Edits to a minibinder against an archaeal rubredoxin

The target was a rubredoxin from an unclassified archaeon, with this sequence: MVLYQCQNCGYVSDYAVTVCPKCGSKNIKKFSGKEEKLIKKSRKTNYLHMKLTRFLVKIKKYAENGVKENLDPACVKIFKEVEHNCYESYQKIVAELQTHMKGKKWG

The starting design was an 80-residue minibinder: SAEEFLERLEKLSPGQLLEAAESYGYFQRFLLAELVEVDDVDGVIAEVERIFRKVASKLPPEERRRVERFLAYIIEFLRD

Folding the sequences together gives this model.
Amino acid sequence: MVLYQCQNCGYVSDYAVTVCPKCGSKNIKKFSGKEEKLIKKSRKTNYLHMKLTRFLVKIKKYAENGVKENLDPACVKIFKEVEHNCYESYQKIVAELQTHMKGKKWG
Amino acid sequence: SAEEFLERLEKLSPGQLLEAAESYGYFQRFLLAELVEVDDVDGVIAEVERIFRKVASKLPPEERRRVERFLAYIIEFLRD
């Protein structure tokens, strides 16, 4: 499978197109083999990152509910630690994905 | 939010939905921005399917299949 990019607006297509569906430009360029390989390899990694953020949000919600239950200080401490760990991991993933969007690892 | 995502999705023309479905980077950005914090998974999936059927039915079969890949990706992302 080959990737194509509109040279006017940057739209990336998995299929051969003669006209960019976003901006209407006919200036479509086929990616180099190296660029194509990196972008395609990144798709699975990016999906896994995004799926992890979804799971981290769910885990964090359970931990928040555990803090609200407030059974005893030891339980609350554990739930707050889980909350923090989820928040920290979430932030690392979002930051990494932002670098992928600005680099050659997104498309 | 899922509500904002569904509103935006419902306003897309068939051509705009096809544009979103034809770029991995574009629809992955939708997932990151809108669907990470969905609680009512079954409700959101039902609404996404309804909207896709309505909009995608206006596309030729080959283009509809491409849009259906986007639908399947959203559903897979939302499900555990």

All structures and binding effects described here were predicted from computer models of the interface, and none was measured.

The first trial made the binder edits E22G/Y24E. E22, in helix 2, only grazed the target's Y11 to D14, while Y24, in helix 3, rested against the target's R43. The pair was predicted to strengthen binding greatly and was carried forward. G22 formed a backbone-to-backbone hydrogen bond with the target's D14. E24 added its own backbone hydrogen bond to D14 and a salt bridge with R43, and the binder's R69 reached the target's Y15. Glycine probably let the backbones approach while glutamate complemented the arginine, though neither edit could be credited alone.

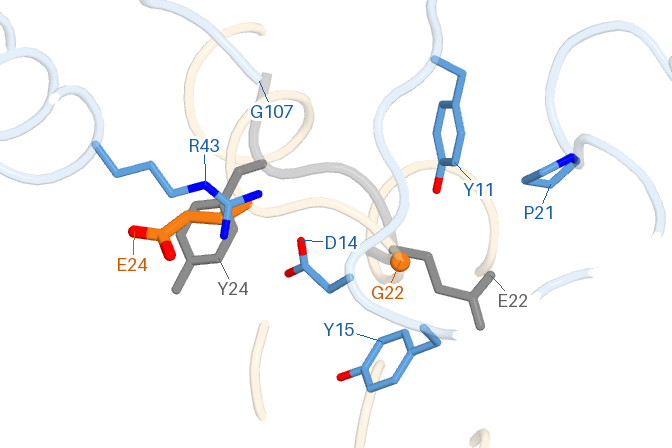
E22G/Y24E near the target's D14 and R43, with old side chains in gray, new ones in orange and target residues in blue. Dashes in these pictures mark polar contacts in a single prediction; the text goes by what most predictions agree on, which may be fewer bonds.

Trial 2 tried E24K/E76D. E24 held the target's D14 and R43, and E76, in helix 5, made a backbone hydrogen bond to the target's K51. This variant was predicted to bind far more weakly and was dropped. K24 still lay against R43 but lost the salt bridge and the bond to D14. Placing a positive charge beside arginine was a likely cost, which D76's new hydrogen bonding to the target's Y47 did not make good.

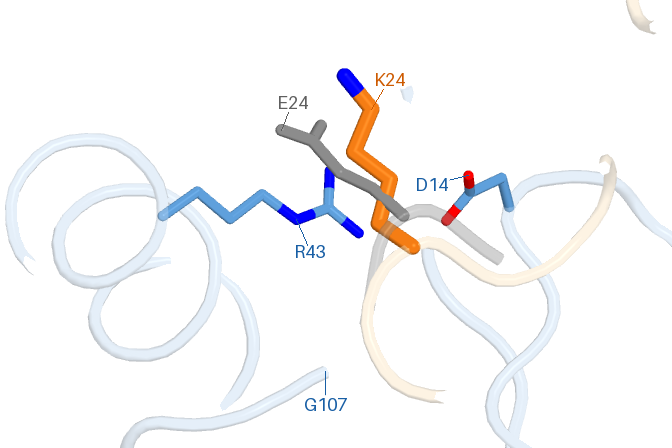
E24K with the target's D14, R43 and G107.

The same two positions, with the same starting contacts, received E24Q/E76R in trial 3. These edits were expected to hurt and were not kept. Q24 merely packed on the target's R43, and R76 traded the bond to the target's K51 for contact with its Y47. Glutamine resembles glutamate but cannot form a salt bridge, so the result suggested that the charge mattered, although position 76 had also changed.

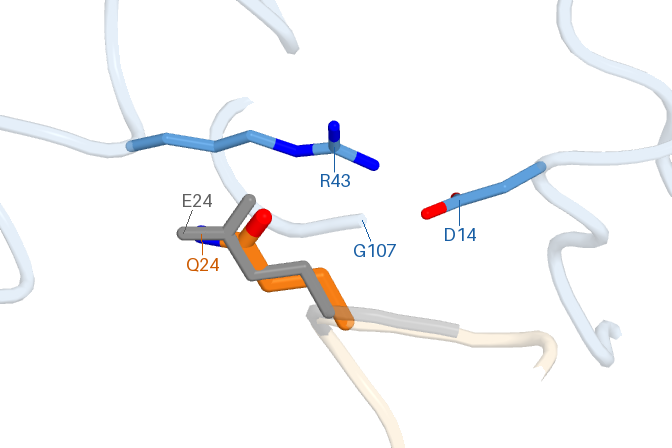
E24Q beside the target's D14 and R43.

Trial 4 made the single edit G22I, where the binder's backbone bonded to that of the target's D14. It was computed to be strongly unfavorable and was discarded. I22 kept that bond and touched the target's Y15, but E24 lost its bond to D14 and the binder's E19 left the target's K22. A branched side chain seemed to disturb the close fit of its neighbors.

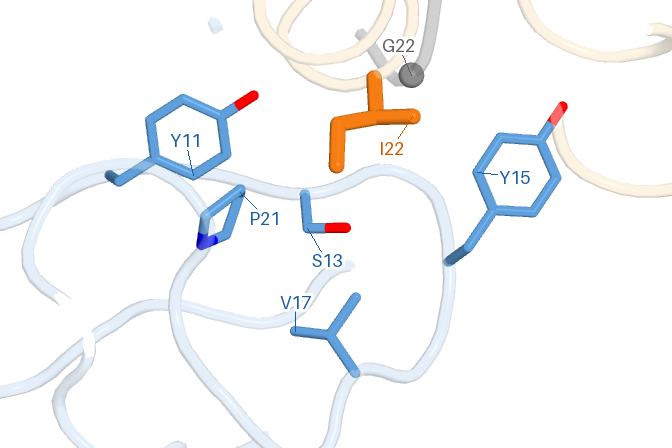
G22I among the target's Y11, S13, Y15 and P21.

In trial 5 the edits were R69A/D80E. R69, in helix 5, had a salt bridge with the target's D14 and a hydrogen bond to its Y15, and the terminal D80 lay against the target's F55. The prediction was weaker binding, so the best design so far stood. A69 made no lasting contact, and E80 only brushed the target's K51 and F55. Losing the arginine's polar contacts was a plausible cause, but both edits gave something up.

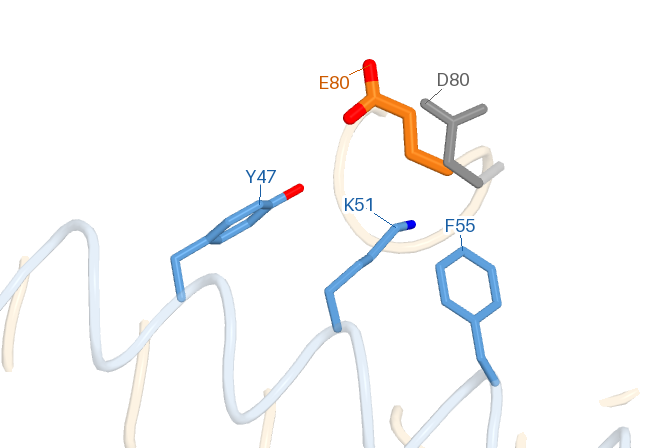
D80E near the target's Y47, K51 and F55.

Trial 6 combined V36I/L78R. V36, in the loop after helix 3, packed on the target's T53 and R54, and both it and L78, in helix 5, made backbone hydrogen bonds to R54. The combination was predicted to be very harmful and was rejected. The binder shifted, placing I36 against the target's M50, V94 and M101, while R78 kept its bond. E19 and G22 lost their holds on the target's Y11 and D14, so the new hydrophobic contacts apparently came at the expense of the backbone bonds.

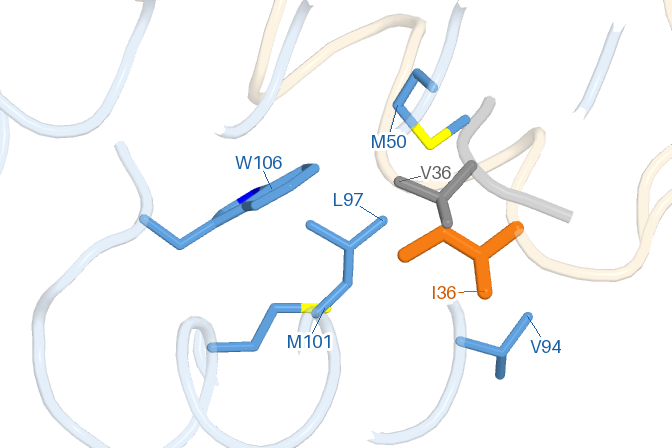
V36I with the target's M50, V94 and M101, the old binder laid onto the new pose.

Next came R29I/E76Y, in trial 7. R29, in helix 3, lay on the target's M101 and W106, and E76 had its backbone bond to the target's K51. The edits were expected to hurt badly and were set aside. The shorter I29 touched only W106, while Y76 kept the bond and added contact with the target's Y47. These small differences did not explain so large a loss.

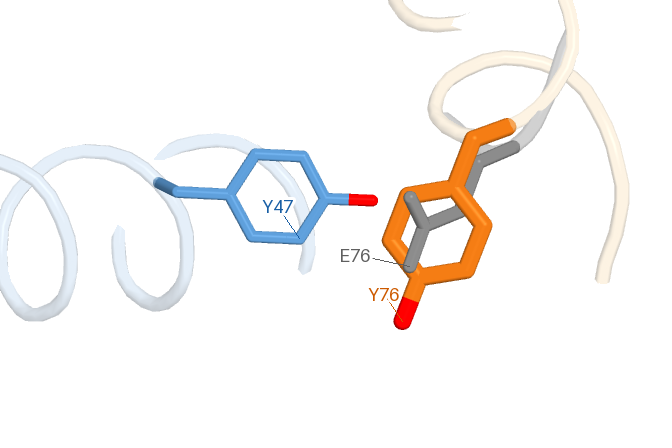
E76Y next to the target's Y47.

Trial 8 tested E37Q, at a loop residue resting on the target's V57. The edit was predicted to be harmless but no improvement, and E37 stayed. Q37 lightly touched the target's R54, V57 and Y90. The negative charge here appeared to contribute little.

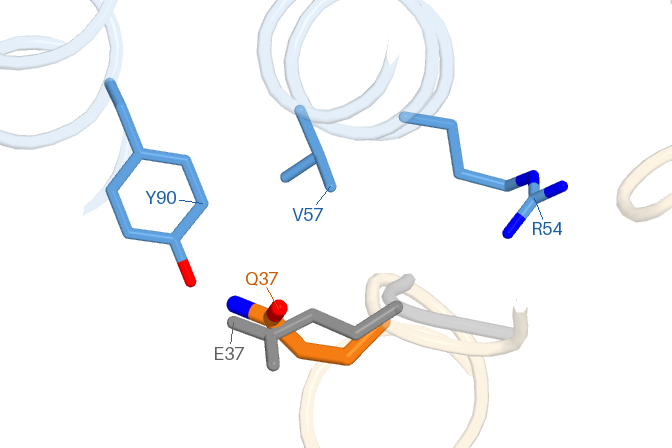
E37Q with the target's R54, V57 and Y90.

Trial 9 introduced G22K/S23F. G22 bonded to the backbone of the target's D14, and the loop residue S23 packed on the target's Y11 while hydrogen bonding to the backbone of its V12. Binding was predicted to weaken sharply, and the pair was dropped. The variant had no reliable placement on the target, so its contacts could not be read. Two long side chains may simply not have fitted where small ones had been.

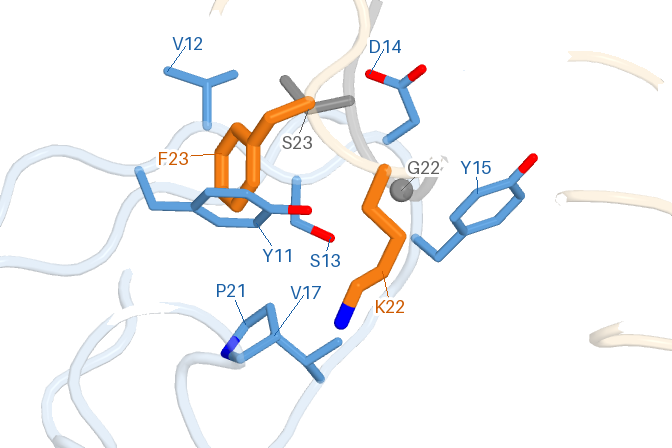
G22K/S23F near the target's Y11 to Y15, the variant laid onto the earlier design's pose.

In trial 10, G22S put a serine at the backbone contact with the target's D14. This was computed to be unfavorable, and glycine was retained. S22 kept the bond and touched the target's Y15, but the binder's R69 lost its hydrogen bond to that tyrosine. Even a small side chain seemed to intrude, though at less cost than isoleucine.

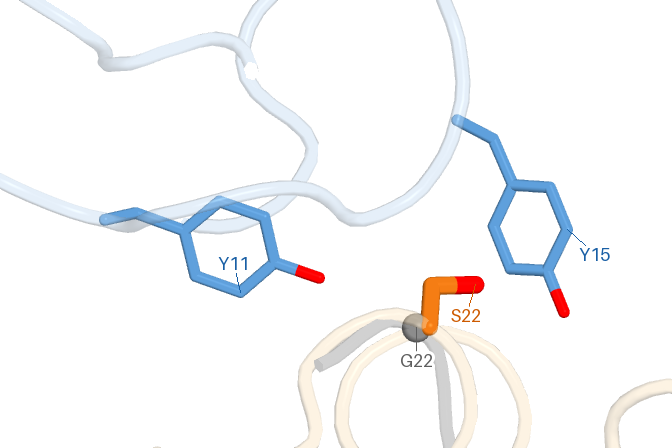
G22S beside the target's Y11 and Y15.

Trial 11 replaced the same glycine, again bonded to the target's D14, through G22F. The variant was predicted to bind much more weakly and went no further. No dependable binding position emerged, which fitted the idea that this spot had little room for a side chain.

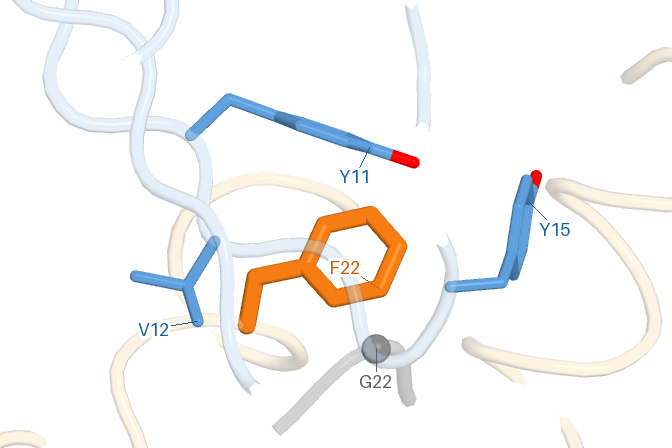
G22F with the target's Y11, V12 and Y15.

Trial 12 paired L32F/E76K. L32, in helix 3, packed on the target's M50 and L97, and E76 bonded through its backbone to the target's K51. Together they were expected to help, and the variant became the best design so far. F32 lay against the target's L97 and M101. K76 hardly touched the target, but the binder's D80 gained a backbone bond to K51 and V36 met the target's V57. The larger ring plausibly covered the hydrophobic patch better, although its share could not be separated from that of E76K.

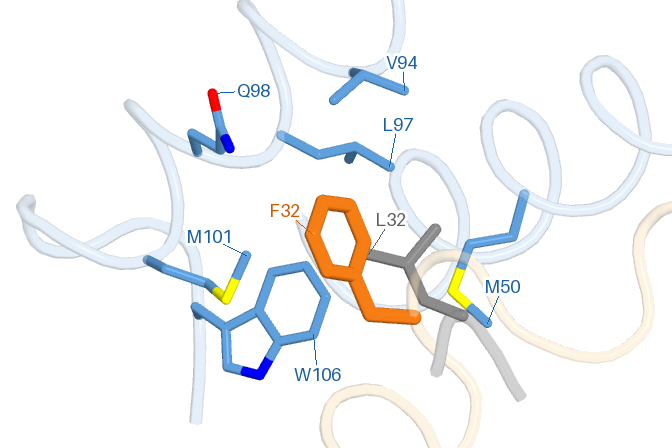
L32F among the target's M50, V94, L97, M101 and W106.

Trial 13 applied G22K/R29K. G22 still bonded to the target's D14, and R29 lay on the target's M101 and W106. The change was computed to be highly unfavorable and was abandoned. The binder's new K22 kept the backbone bond, but R69 lost its salt bridge with D14, and K29 touched only W106. Given the earlier results at position 22, replacing glycine was the likelier cause.

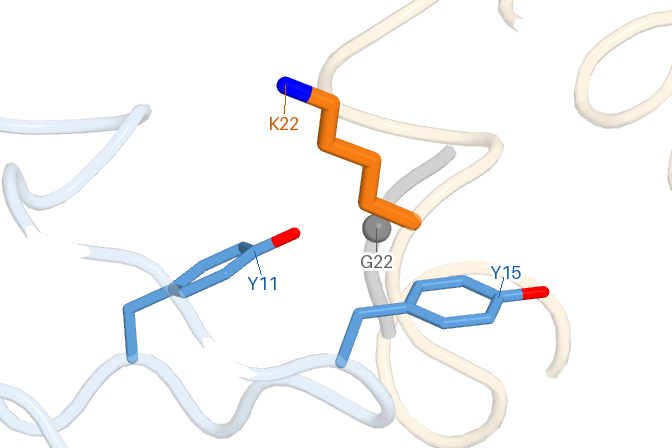
G22K near the target's Y11 and Y15.

In trial 14, V36L altered the loop residue then resting on the target's V57. This design was predicted to bind more tightly, and the edit was carried forward. L36 packed on the target's M50, as F32 now did too, and the binder's E37 gained a hydrogen bond to the target's Y90. Leucine's longer reach probably improved the packing around M50 enough to outweigh the lost contacts, including L78's bond to the target's R54.

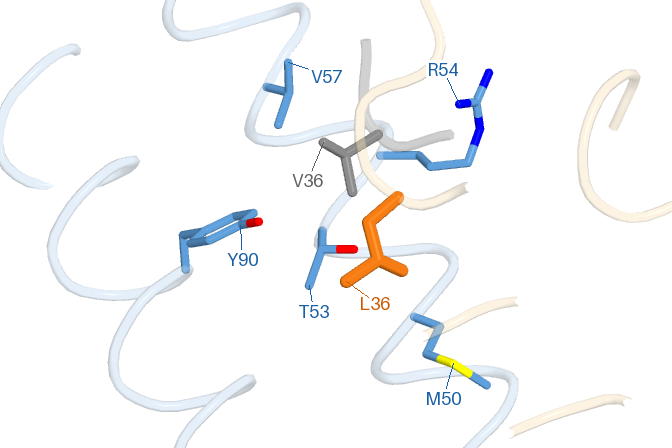
V36L with the target's M50, T53, R54, V57 and Y90.

Trial 15 made E19T/G25S. E19, in helix 2, had a backbone bond to the target's Y11 and lay on its P21 and K22. G25, in helix 3, made backbone bonds to the target's W106 and G107. The pair was predicted to be harmful and was not adopted. T19 kept the old contacts, and S25 packed and hydrogen bonded against G107, but the backbone-to-backbone bond there disappeared, as did F32's contact with the target's M50. Serine may have kept the binder from settling closely against the target's tail.

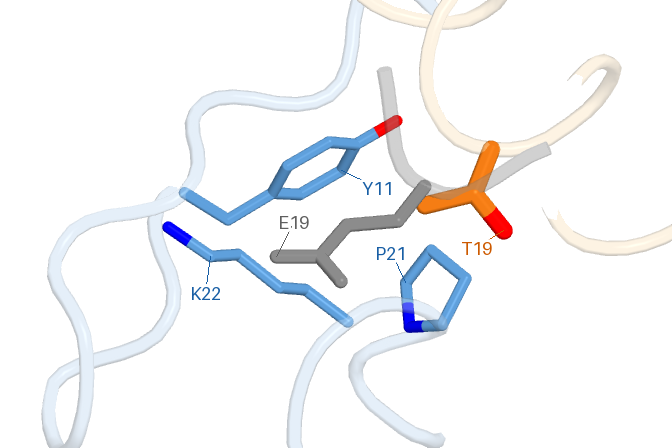
E19T beside the target's Y11, P21 and K22.

Trial 16 tried S23R/V38Q. S23 sat against the target's Y11 and V12, and the loop residue V38 made a backbone bond to the target's R54. These edits were expected to hurt greatly and were discarded. The model could not place the binder with any certainty. As with phenylalanine, bulk at position 23 was a possible cause, but neither replacement was tested alone.

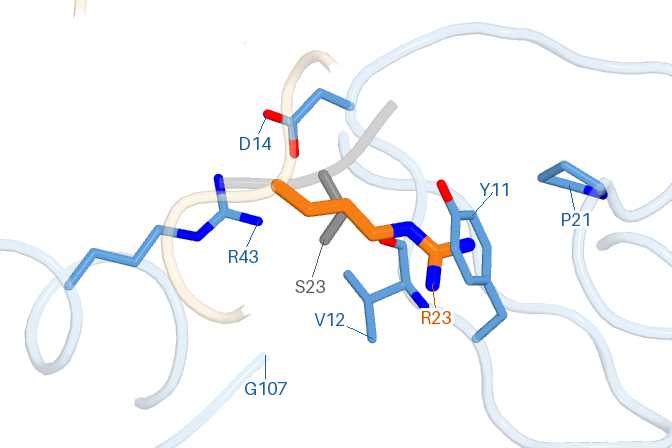
S23R near the target's Y11, V12, D14 and R43, the variant laid onto the earlier design's pose.

Trial 17 tested Y26D in helix 3, where the tyrosine packed on the target's Y11 and hydrogen bonded to its K22. The edit was predicted to weaken binding, so tyrosine stayed. D26 formed a salt bridge with that lysine, but the binder's E19 and G22 lost their backbone bonds to the target's Y11 and D14. The ring probably steadied this region in a way that a charge pair could not.

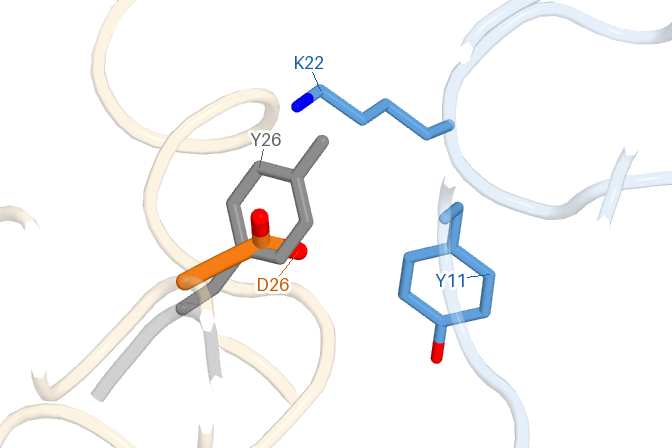
Y26D with the target's Y11 and K22.

In trial 18 the edits were R29K/I75V. R29 lay on the target's W106, while I75, in helix 5, had no persistent target contact. They were computed to be about neutral and were not kept. K29 only skimmed W106, and V75 stayed clear of the target. This apparent tolerance of lysine further implicated G22K in trial 13.

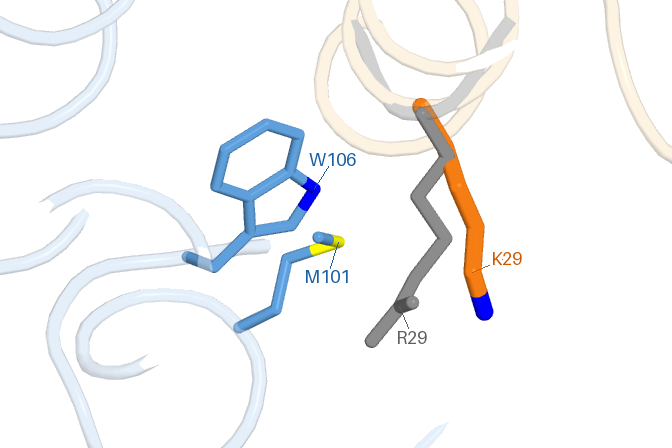
R29K near the target's M101 and W106.

Trial 19 made E19T alone, where the glutamate met the target's Y11, P21 and K22. It was predicted to be harmless, with no real gain, and E19 remained. T19 preserved those contacts, added packing on Y11 and hydrogen bonded to the backbone of P21. That pointed to G25S as the likely source of the loss in trial 15.

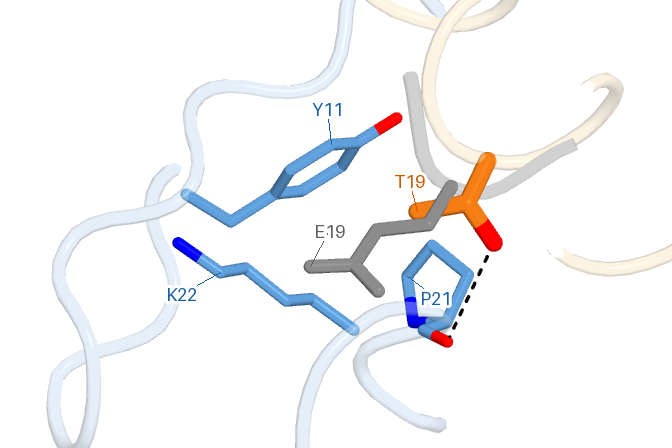
E19T alone, with the target's Y11, P21 and K22.

The best design overall came from trial 14 and carried E22G/Y24E/L32F/V36L/E76K. It had a confidently modelled interface and was predicted to bind far more tightly than the start. Its sequence was: SAEEFLERLEKLSPGQLLEAAGSEGYFQRFLFAELLEVDDVDGVIAEVERIFRKVASKLPPEERRRVERFLAYIIKFLRD

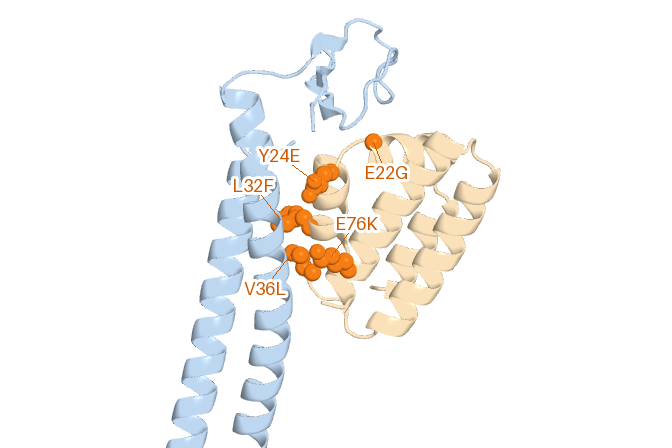
The whole final complex, with the target in pale blue, the binder in pale orange and side chains that differ from the start as orange spheres.

The predictions favored a binder that brought its backbone close to the target's Y11 to D14 and to its W106 and G107. That meant glycine at binder position 22, the best-supported preference, and probably glycine at 25 and a small serine at 23. Around these, they favored tyrosine at 26 against the target's Y11 and, on evidence from paired edits, glutamate at 24 facing the target's R43 and arginine at 69 facing its D14 and Y15.

On the target's helices, the predictions favored large hydrophobic side chains: leucine at binder position 36 against M50, and probably phenylalanine at 32 across M50, V94, L97 and M101. The binder's L31, Y73 and F77 also packed in this region but were never varied. Binder positions 19 and 37 tolerated neutral polar replacements, and 29 appeared to accept lysine. The things to avoid were any side chain at 22, bulk at 23, loss of the negative charge at 24, and new contacts gained at the price of the backbone hydrogen bonds to the target's Y11 and D14.